# Mutating an antibody Fv against eIF3m

The target was eukaryotic translation initiation factor 3 subunit M (eIF3m) from Schizosaccharomyces pombe.

Target sequence: DDEQSFAFLLEAVKMDNSTADEAVRELVQRAVNSPKYFFFDDIVTLPPVQQLEQSTLQLLGILSGGMTDDYVSWVAENHAHCQHQKFDEDAIARKMKLLTIASLATQAPNNTLSYGDVAKSLKIDENEVELWIIDVIRAGLVEGRMSQLTKTLSIHRSSY

Starting Fv, numbered sequentially along each chain: VH: EVTLKESGPALVKPTQTLTLTCTFSGFSLSDRNVAVGWIRQPPGKALEWLANIKWNDDKYYNPSLKNRLTISKDTSKNQVVLTMTNMDPVDTATYYCARLDIGYMDVWGQGTMVTVSS VL: DIQMTQSPSSLSASVGDRVTITCLASEDIESRLAWYQQKPGKAPKLLIYAASSLQSGVPSRFSGSGSGTDYTLTISSLQPEDFATYYCQQSYAIPRTFGGGTKVEIK

This is the structural model for those sequences.
Amino acid sequence: DDEQSFAFLLEAVKMDNSTADEAVRELVQRAVNSPKYFFFDDIVTLPPVQQLEQSTLQLLGILSGGMTDDYVSWVAENHAHCQHQKFDEDAIARKMKLLTIASLATQAPNNTLSYGDVAKSLKIDENEVELWIIDVIRAGLVEGRMSQLTKTLSIHRSSY
Amino acid sequence: EVTLKESGPALVKPTQTLTLTCTFSGFSLSDRNVAVGWIRQPPGKALEWLANIKWNDDKYYNPSLKNRLTISKDTSKNQVVLTMTNMDPVDTATYYCARLDIGYMDVWGQGTMVTVSS
Amino acid sequence: DIQMTQSPSSLSASVGDRVTITCLASEDIESRLAWYQQKPGKAPKLLIYAASSLQSGVPSRFSGSGSGTDYTLTISSLQPEDFATYYCQQSYAIPRTFGGGTKVEIK
């Protein structure tokens, strides 16, 4: 999964509204499966992408603005679709957790996100929250400082 | 704690439209992981899934019954309604509503028998 | 549509017997399979979901196994309340489809 070949594919689809169906599907597959791609507004708005199946469009909408619960609900009805399109359900689930934390961070009052709110939103034990916050920081989606004493993330910057 | 109950006519004439209401308690369709669905069972035969509706109003239908089924919800009343057009004697069955939790039917209503006959 | 083939269609067994029911899917369903119990005049009751996960409140004598296309429900020691019809159901693809059922009768 060459980042350079993905970038070329994305540019090709952007430049040509009549791009072949196979190339558009490859772009989407690589984007949803990639552990490093997070900004789905750039993909969902492309005219050739808007011609794909409704199930695929629903997933892209969830990736561009939804939460973990939206994905869990969607995948329960779309296991066969994911298999047919070669969407990696587990990779997408992980991506959705990172995107959910990034969304919570952007909306956090006083730039402070409690571990309790993260745990509730991701439906995980509070003792797992710091590992996920480390991952969202490493992904470049959030900058901030964790406090184990107060069980909070102080947000310095959110890129999402 | 969680219950569902089907209501509707016991007898329907061929070509008429069947309307069934599922009234439930102990959960809400505002819960993002929950759906309500309809399943039928002709006497002495296997179960057949018909449709389900999710909290976000997404709807899924059995393709074999295309254009005959409509599912809707009223979240404030804890109700889901199924409409099935052009009823035929082969549609005679017990109709169940059920809660789906992450795609599995974990709580069922008691069922309502619908007979389609002249 | 994914066809679910159950076998046997019926069986007779005595209390205490080990009972095995099989369910064959027409294609790989990735363990997205449920088992239900239905007694006459009653609604189905979920026993097993995701091929092997026991639903809350279901006795541990019930177990599910399998993967791919082949799945099995096992009752390790049959009890009087277990005489019923059992159905498998796949939740992998739309439409959701059920097996034809296995009727477990007292010998």

Nothing was measured: all structures and outcomes here are computed predictions.

## Variant 1: heavy N33S + light R96V

With heavy N33S + light R96V, the predicted interface was worse than that of the parent sequence, here the starting Fv. Light R96 in CDR-L3 had formed a salt bridge with target E77, while heavy N33 in CDR-H1 only grazed target D69, V72 and K123. The variant could not be placed reliably on the target. Valine cannot pair with a carboxylate, which offers one explanation, although the mutations were not separated. Neither was kept.

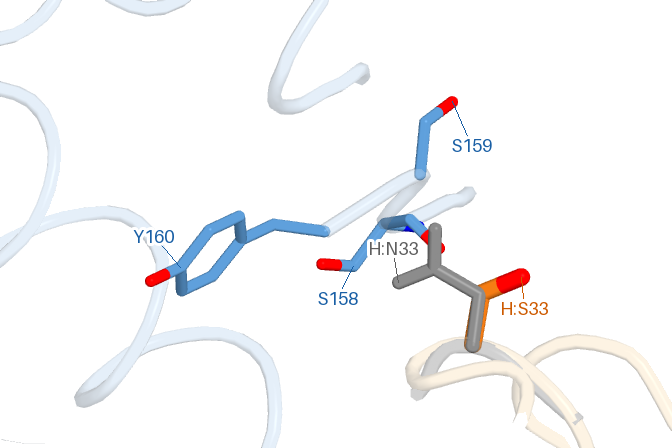
Heavy N33S, with the parent overlaid on the new pose, showing the old side chain in gray, the new in orange and target S158, S159 and Y160 in blue. These views use one predicted model apiece and draw its polar contacts as dashes; the description keeps to bonds found in a majority of the models.

## Variant 2: heavy N33S + light A93V

On acquiring heavy N33S + light A93V, the complex was predicted to be about as stable as before. Heavy S33 gained a hydrogen bond to target K123, and light V93, like the alanine, just brushed target A80. Elsewhere, the hydrogen bonds from heavy N52 to target E77 and from light Y92 to target A80 disappeared. One close pair of like charges, light E30 and target E89, gave way to another, heavy D31 and target D69. Gains and losses may have cancelled, and the parent sequence stayed.

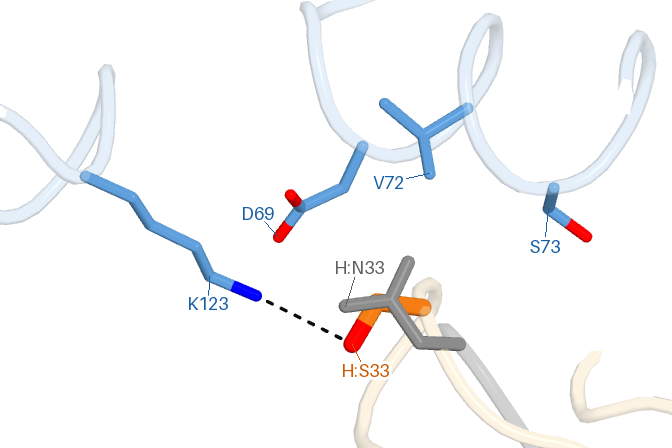
Heavy N33S with target D69, V72, S73 and K123.

## Variant 3: heavy R32N

Relative to the parent sequence, heavy R32N weakened the modelled association. This CDR-H1 arginine had rested against target D69 and formed a salt bridge with target D70. Asparagine is shorter and neutral, so it probably could not serve this acidic patch, and no dependable binding arrangement emerged. The arginine was retained.

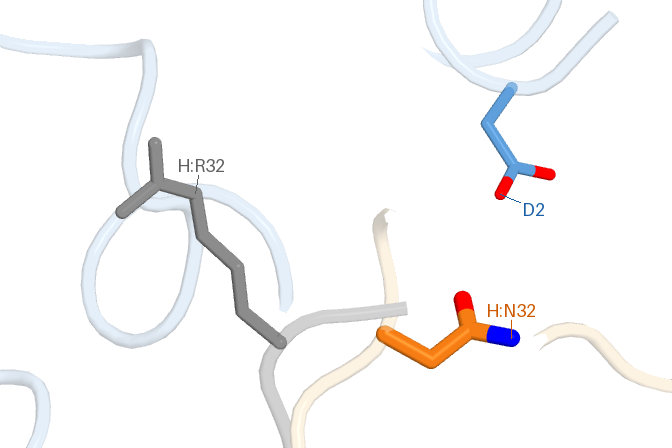
Heavy R32N, with the parent overlaid on the new pose and target D2 drawn.

## Variant 4: heavy N33G + heavy I102L

When heavy N33G + heavy I102L was introduced, the predicted complex was tighter. Neither position made much contact: heavy G33 skimmed target S73, and heavy L102 in CDR-H3 touched target V72 and A76 as lightly as isoleucine had. However, heavy R32 gained a second salt bridge, to target D69. Glycine permits backbone shapes that other residues disfavor and might have let the neighboring arginine settle, but the gain can be assigned only to the pair. Both mutations entered the parent sequence.

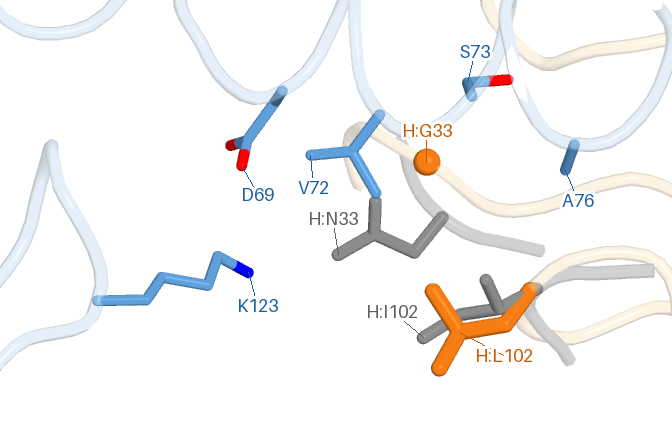
Heavy N33G + heavy I102L with target D69, V72, S73, A76 and K123.

## Variant 5: heavy W55M

After heavy W55M, predicted binding deteriorated sharply. The tryptophan in CDR-H2 had lain against target D70 and S73, and with methionine the Fv had no well-defined position. Methionine is also hydrophobic, but a flexible chain seems a poor substitute for a broad, rigid ring against this helix. The mutation was dropped.

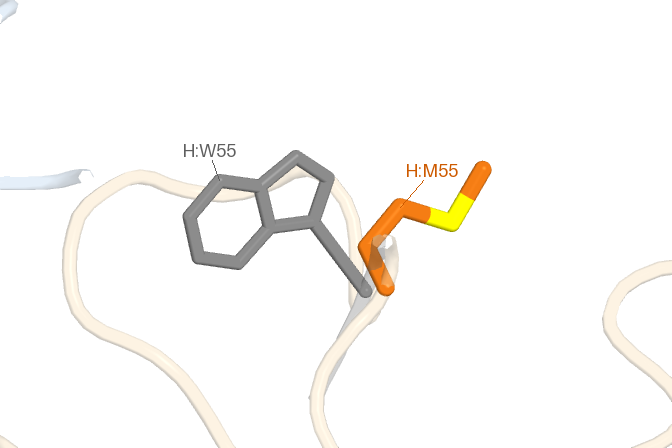
Heavy W55M, with the parent overlaid on the new pose and no target residue near enough to draw.

## Variant 6: heavy W55K

The modelled interface for heavy W55K was far worse than that of the parent sequence. A lysine might seem a natural partner for target D70, yet no trustworthy complex resulted. Together with the methionine result, this suggests that the ring's fit against target D70 and S73 mattered more than hydrophobicity or complementary charge alone. Tryptophan stayed.

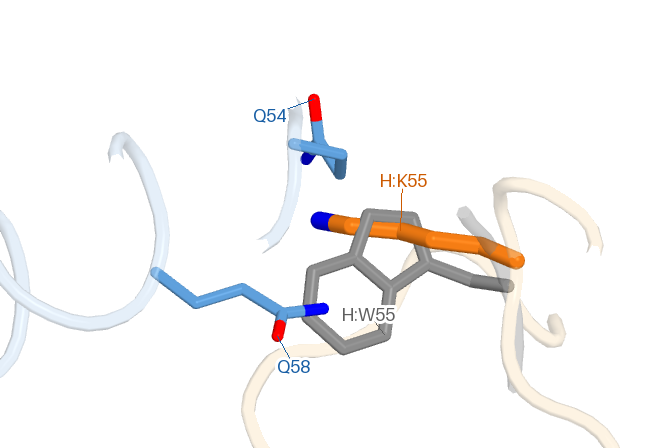
Heavy W55K, with the parent overlaid on the new pose and target Q54 and Q58 drawn.

## Variant 7: heavy G33A

With heavy G33A, the complex was expected to be much less stable. Glycine had made only glancing contact with target S73, but one added methyl group left the Fv's placement uncertain. The contacts do not explain this. Backbone freedom may matter in this parent sequence, although the larger asparagine and serine had both been accommodated when heavy position 102 was isoleucine. Glycine was kept.

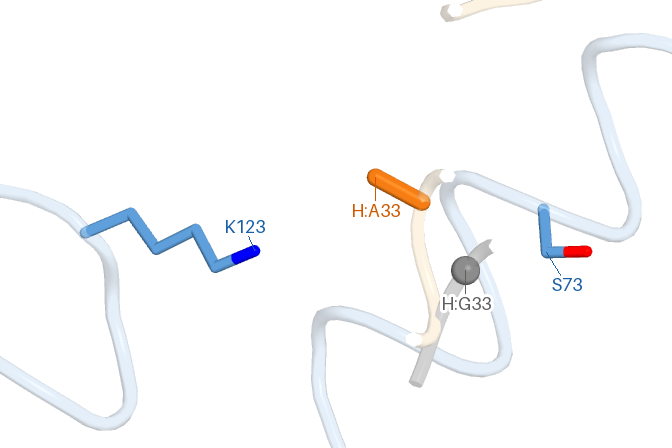
Heavy G33A with target S73 and K123.

## Variant 8: heavy K54Y

Compared with the parent sequence, heavy K54Y greatly strengthened the predicted association. The CDR-H2 lysine had concentrated on target S73, lying against it and making hydrogen bonds that included one to its backbone. Tyrosine covered both target S73 and E77 and hydrogen-bonded to E77. Heavy R32 also gained a backbone hydrogen bond with target K123.

Target S73 and E77 lie about one helical turn apart, on the same face. A flat ring tipped with a hydroxyl probably suits that spacing, because it can span both residues while giving the carboxylate a polar partner. This variant became the parent sequence.

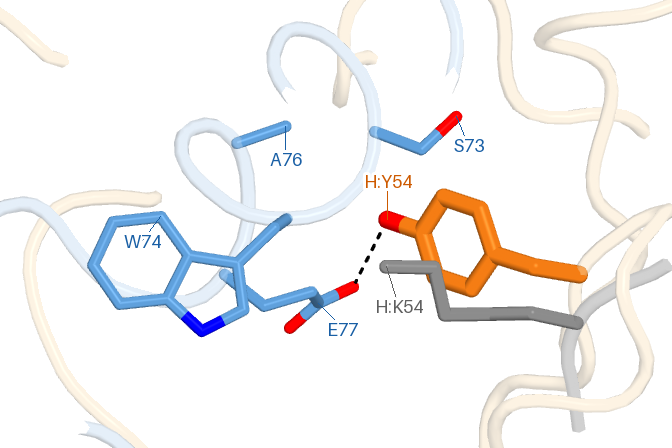
Heavy K54Y with target S73, W74, A76 and E77.

## Variant 9: heavy R32K + heavy Y60S

Introducing heavy R32K + heavy Y60S made the computed complex much weaker. Heavy R32 had formed salt bridges with both target D69 and D70, and heavy Y60 in CDR-H2 had leaned on target E77. The new arrangement was too uncertain to read. Lysine keeps the charge but lacks arginine's broad, forked head, while serine removes an aromatic surface, so either loss could have mattered. Both mutations were discarded.

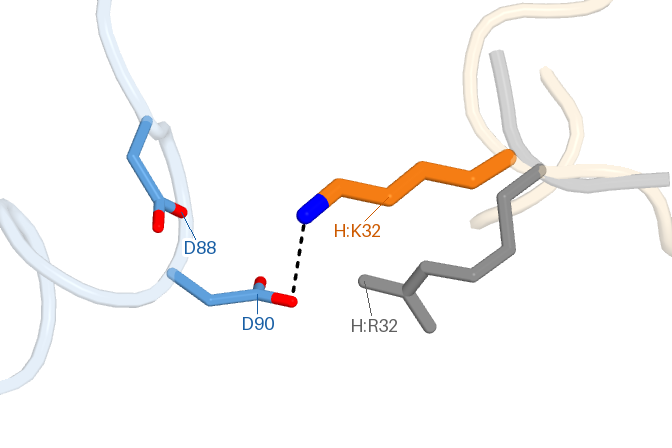
Heavy R32K, with the parent overlaid on the new pose and target D88 and D90 drawn.

## Variant 10: light E30Y + light R32Y

Following light E30Y + light R32Y, predicted binding improved slightly. In CDR-L1, light E30 had sat near the like charge of target E89, whereas its tyrosine replacement rested on target Q83. Light R32 had contacted target H79 and formed a salt bridge with E89. Light Y32 kept the H79 contact and hydrogen-bonded to both residues. The pair thus removed a likely repulsion and added contacts at the cost of a salt bridge, which may be why the gain was small. Both mutations were carried forward.

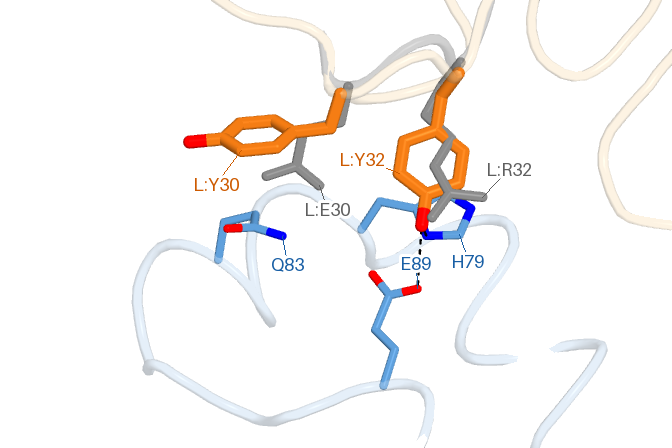
Light E30Y + light R32Y with target H79, Q83 and E89.

## Variant 11: heavy Y54V + light Y92L

For heavy Y54V + light Y92L, the predicted interface was far poorer than that of the parent sequence. Heavy Y54 had spanned target S73 and E77. Light Y92 in CDR-L3 had fitted against target H79, A80 and Q83, with a hydrogen bond between its backbone and that of A80. The variant found no convincing placement. Smaller aliphatic side chains probably could not replace the rings, though each mutation's share is unknown. Neither was adopted.

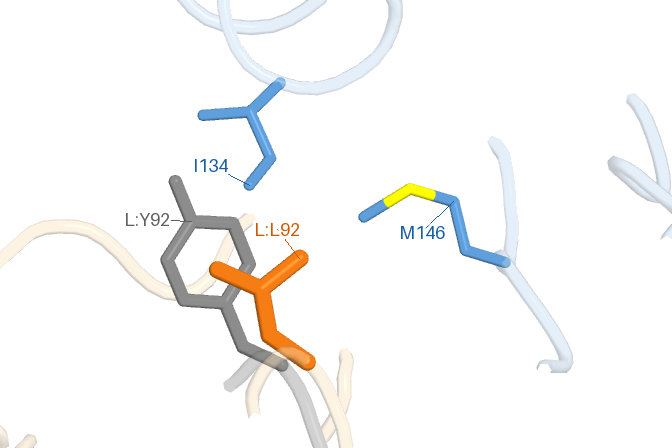
Light Y92L, with the parent overlaid on the new pose and target I134 and M146 drawn.

## Variant 12: light A93Y

Once the Fv carried light A93Y, the complex was predicted to be less stable. Tyrosine made fuller contact with target A80 than alanine had. Light Y30 and Y92 also gained hydrogen bonds to target Q83, and heavy R32 reached target M67. However, light Y32 lost its hydrogen bonds to target H79 and E89, and heavy R32 lost its backbone bond with target K123. The larger residue may have shifted the interface, trading valuable contacts for lesser ones. Alanine remained.

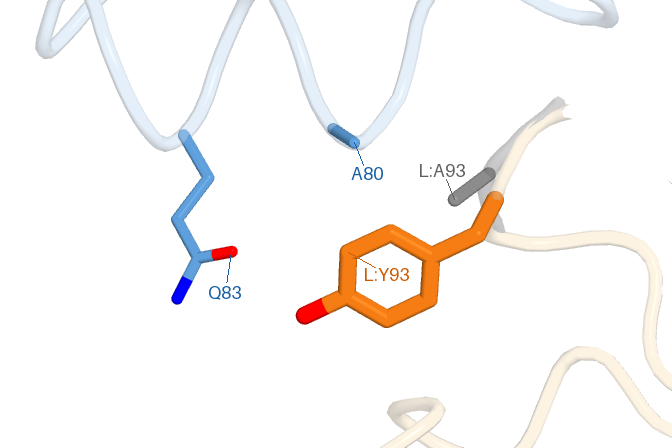
Light A93Y with target A80 and Q83.

## Variant 13: heavy Y54R + light Y30E

Against the parent sequence, heavy Y54R + light Y30E greatly weakened the modelled association. The mutations removed one ring from target S73 and E77 and another from target Q83, and the resulting geometry was unreliable. Arginine could in principle pair with target E77, but any such benefit appeared insufficient. The glutamate may also have restored repulsion with target E89, now without light R32 to offset it. The parent sequence was unchanged.

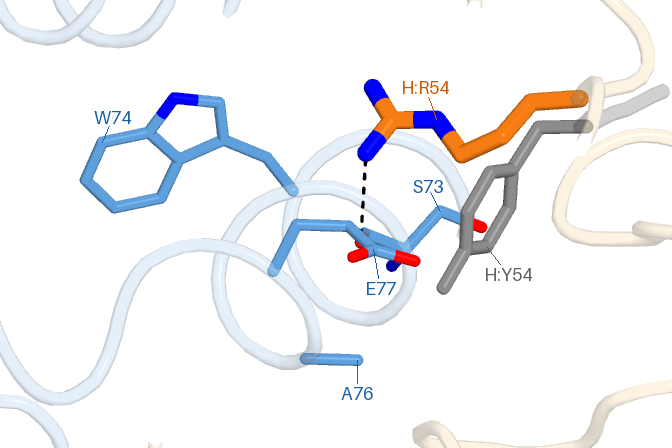
Heavy Y54R with target S73, W74, A76 and E77.

## Variant 14: heavy L102N + light Y30E

With heavy L102N + light Y30E in place, the predicted complex was far weaker. Heavy L102 had only brushed target V72 and A76, and light Y30 had lain on target Q83. Their replacements could not be positioned with confidence. A polar amide may be unwelcome beside those two nonpolar residues, and glutamate again risked repulsion from target E89. Since light Y30E was never tested alone, the cause remains open. Neither mutation was kept.

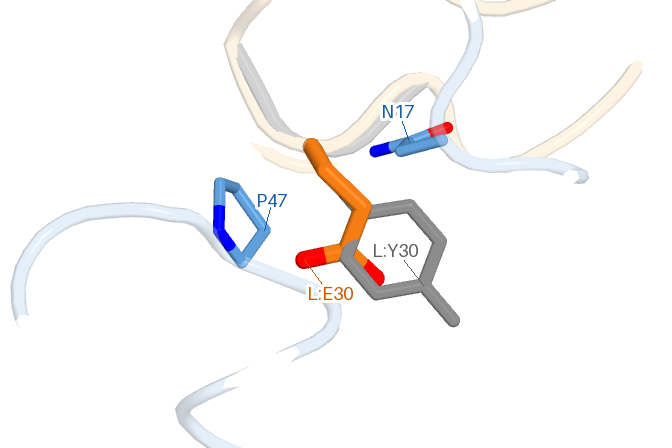
Light Y30E, with the parent overlaid on the new pose and target N17 and P47 drawn.

## The resulting design

Variant 10 was the best overall, carrying heavy N33G + K54Y + I102L and light E30Y + R32Y. It was predicted to bind far better than the starting Fv, and its interface was modelled with confidence.

Final Fv: VH: EVTLKESGPALVKPTQTLTLTCTFSGFSLSDRGVAVGWIRQPPGKALEWLANIYWNDDKYYNPSLKNRLTISKDTSKNQVVLTMTNMDPVDTATYYCARLDLGYMDVWGQGTMVTVSS VL: DIQMTQSPSSLSASVGDRVTITCLASEDIYSYLAWYQQKPGKAPKLLIYAASSLQSGVPSRFSGSGSGTDYTLTISSLQPEDFATYYCQQSYAIPRTFGGGTKVEIK

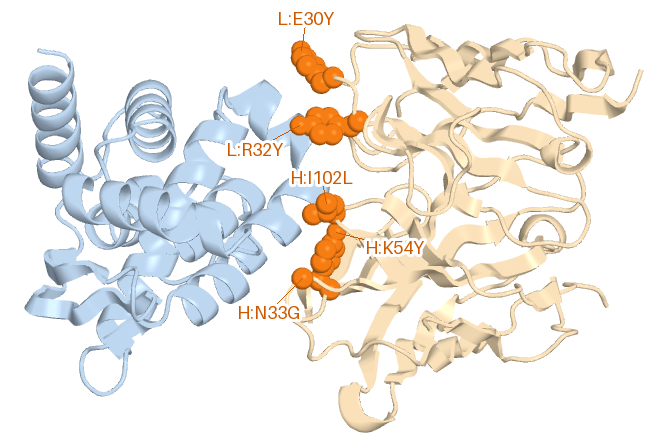
The whole final complex, with the target in pale blue, the Fv in pale orange and side chains that differ from the start as orange spheres.

## What this target wants from a binder

The predictions favor arginines at two acidic sites: heavy R32 against target D69 and D70, and light R96 against target E77. They also favor surrounding E77 with a hydrogen bond from heavy N52 and the rings of heavy Y54 and Y60. Tyrosine at heavy 54 gave the clearest gain from a single mutation. Beside it, heavy 55 favors tryptophan, which in the final model lay against target D69 and D70 and hydrogen-bonded to S73.

Around target H79, A80, Q83 and E89, the models favor tyrosines at light 30, 32 and 92, although these were only varied in paired mutations. Positions with little contact count too, with glycine preferred at heavy 33 alongside leucine at heavy 102, and a small residue at light 93.

The predictions argue against replacing the interface rings with smaller or charged side chains, removing either anchoring arginine, or putting an acid near target E89. They also caution against adding bulk for new contacts when it costs existing hydrogen bonds.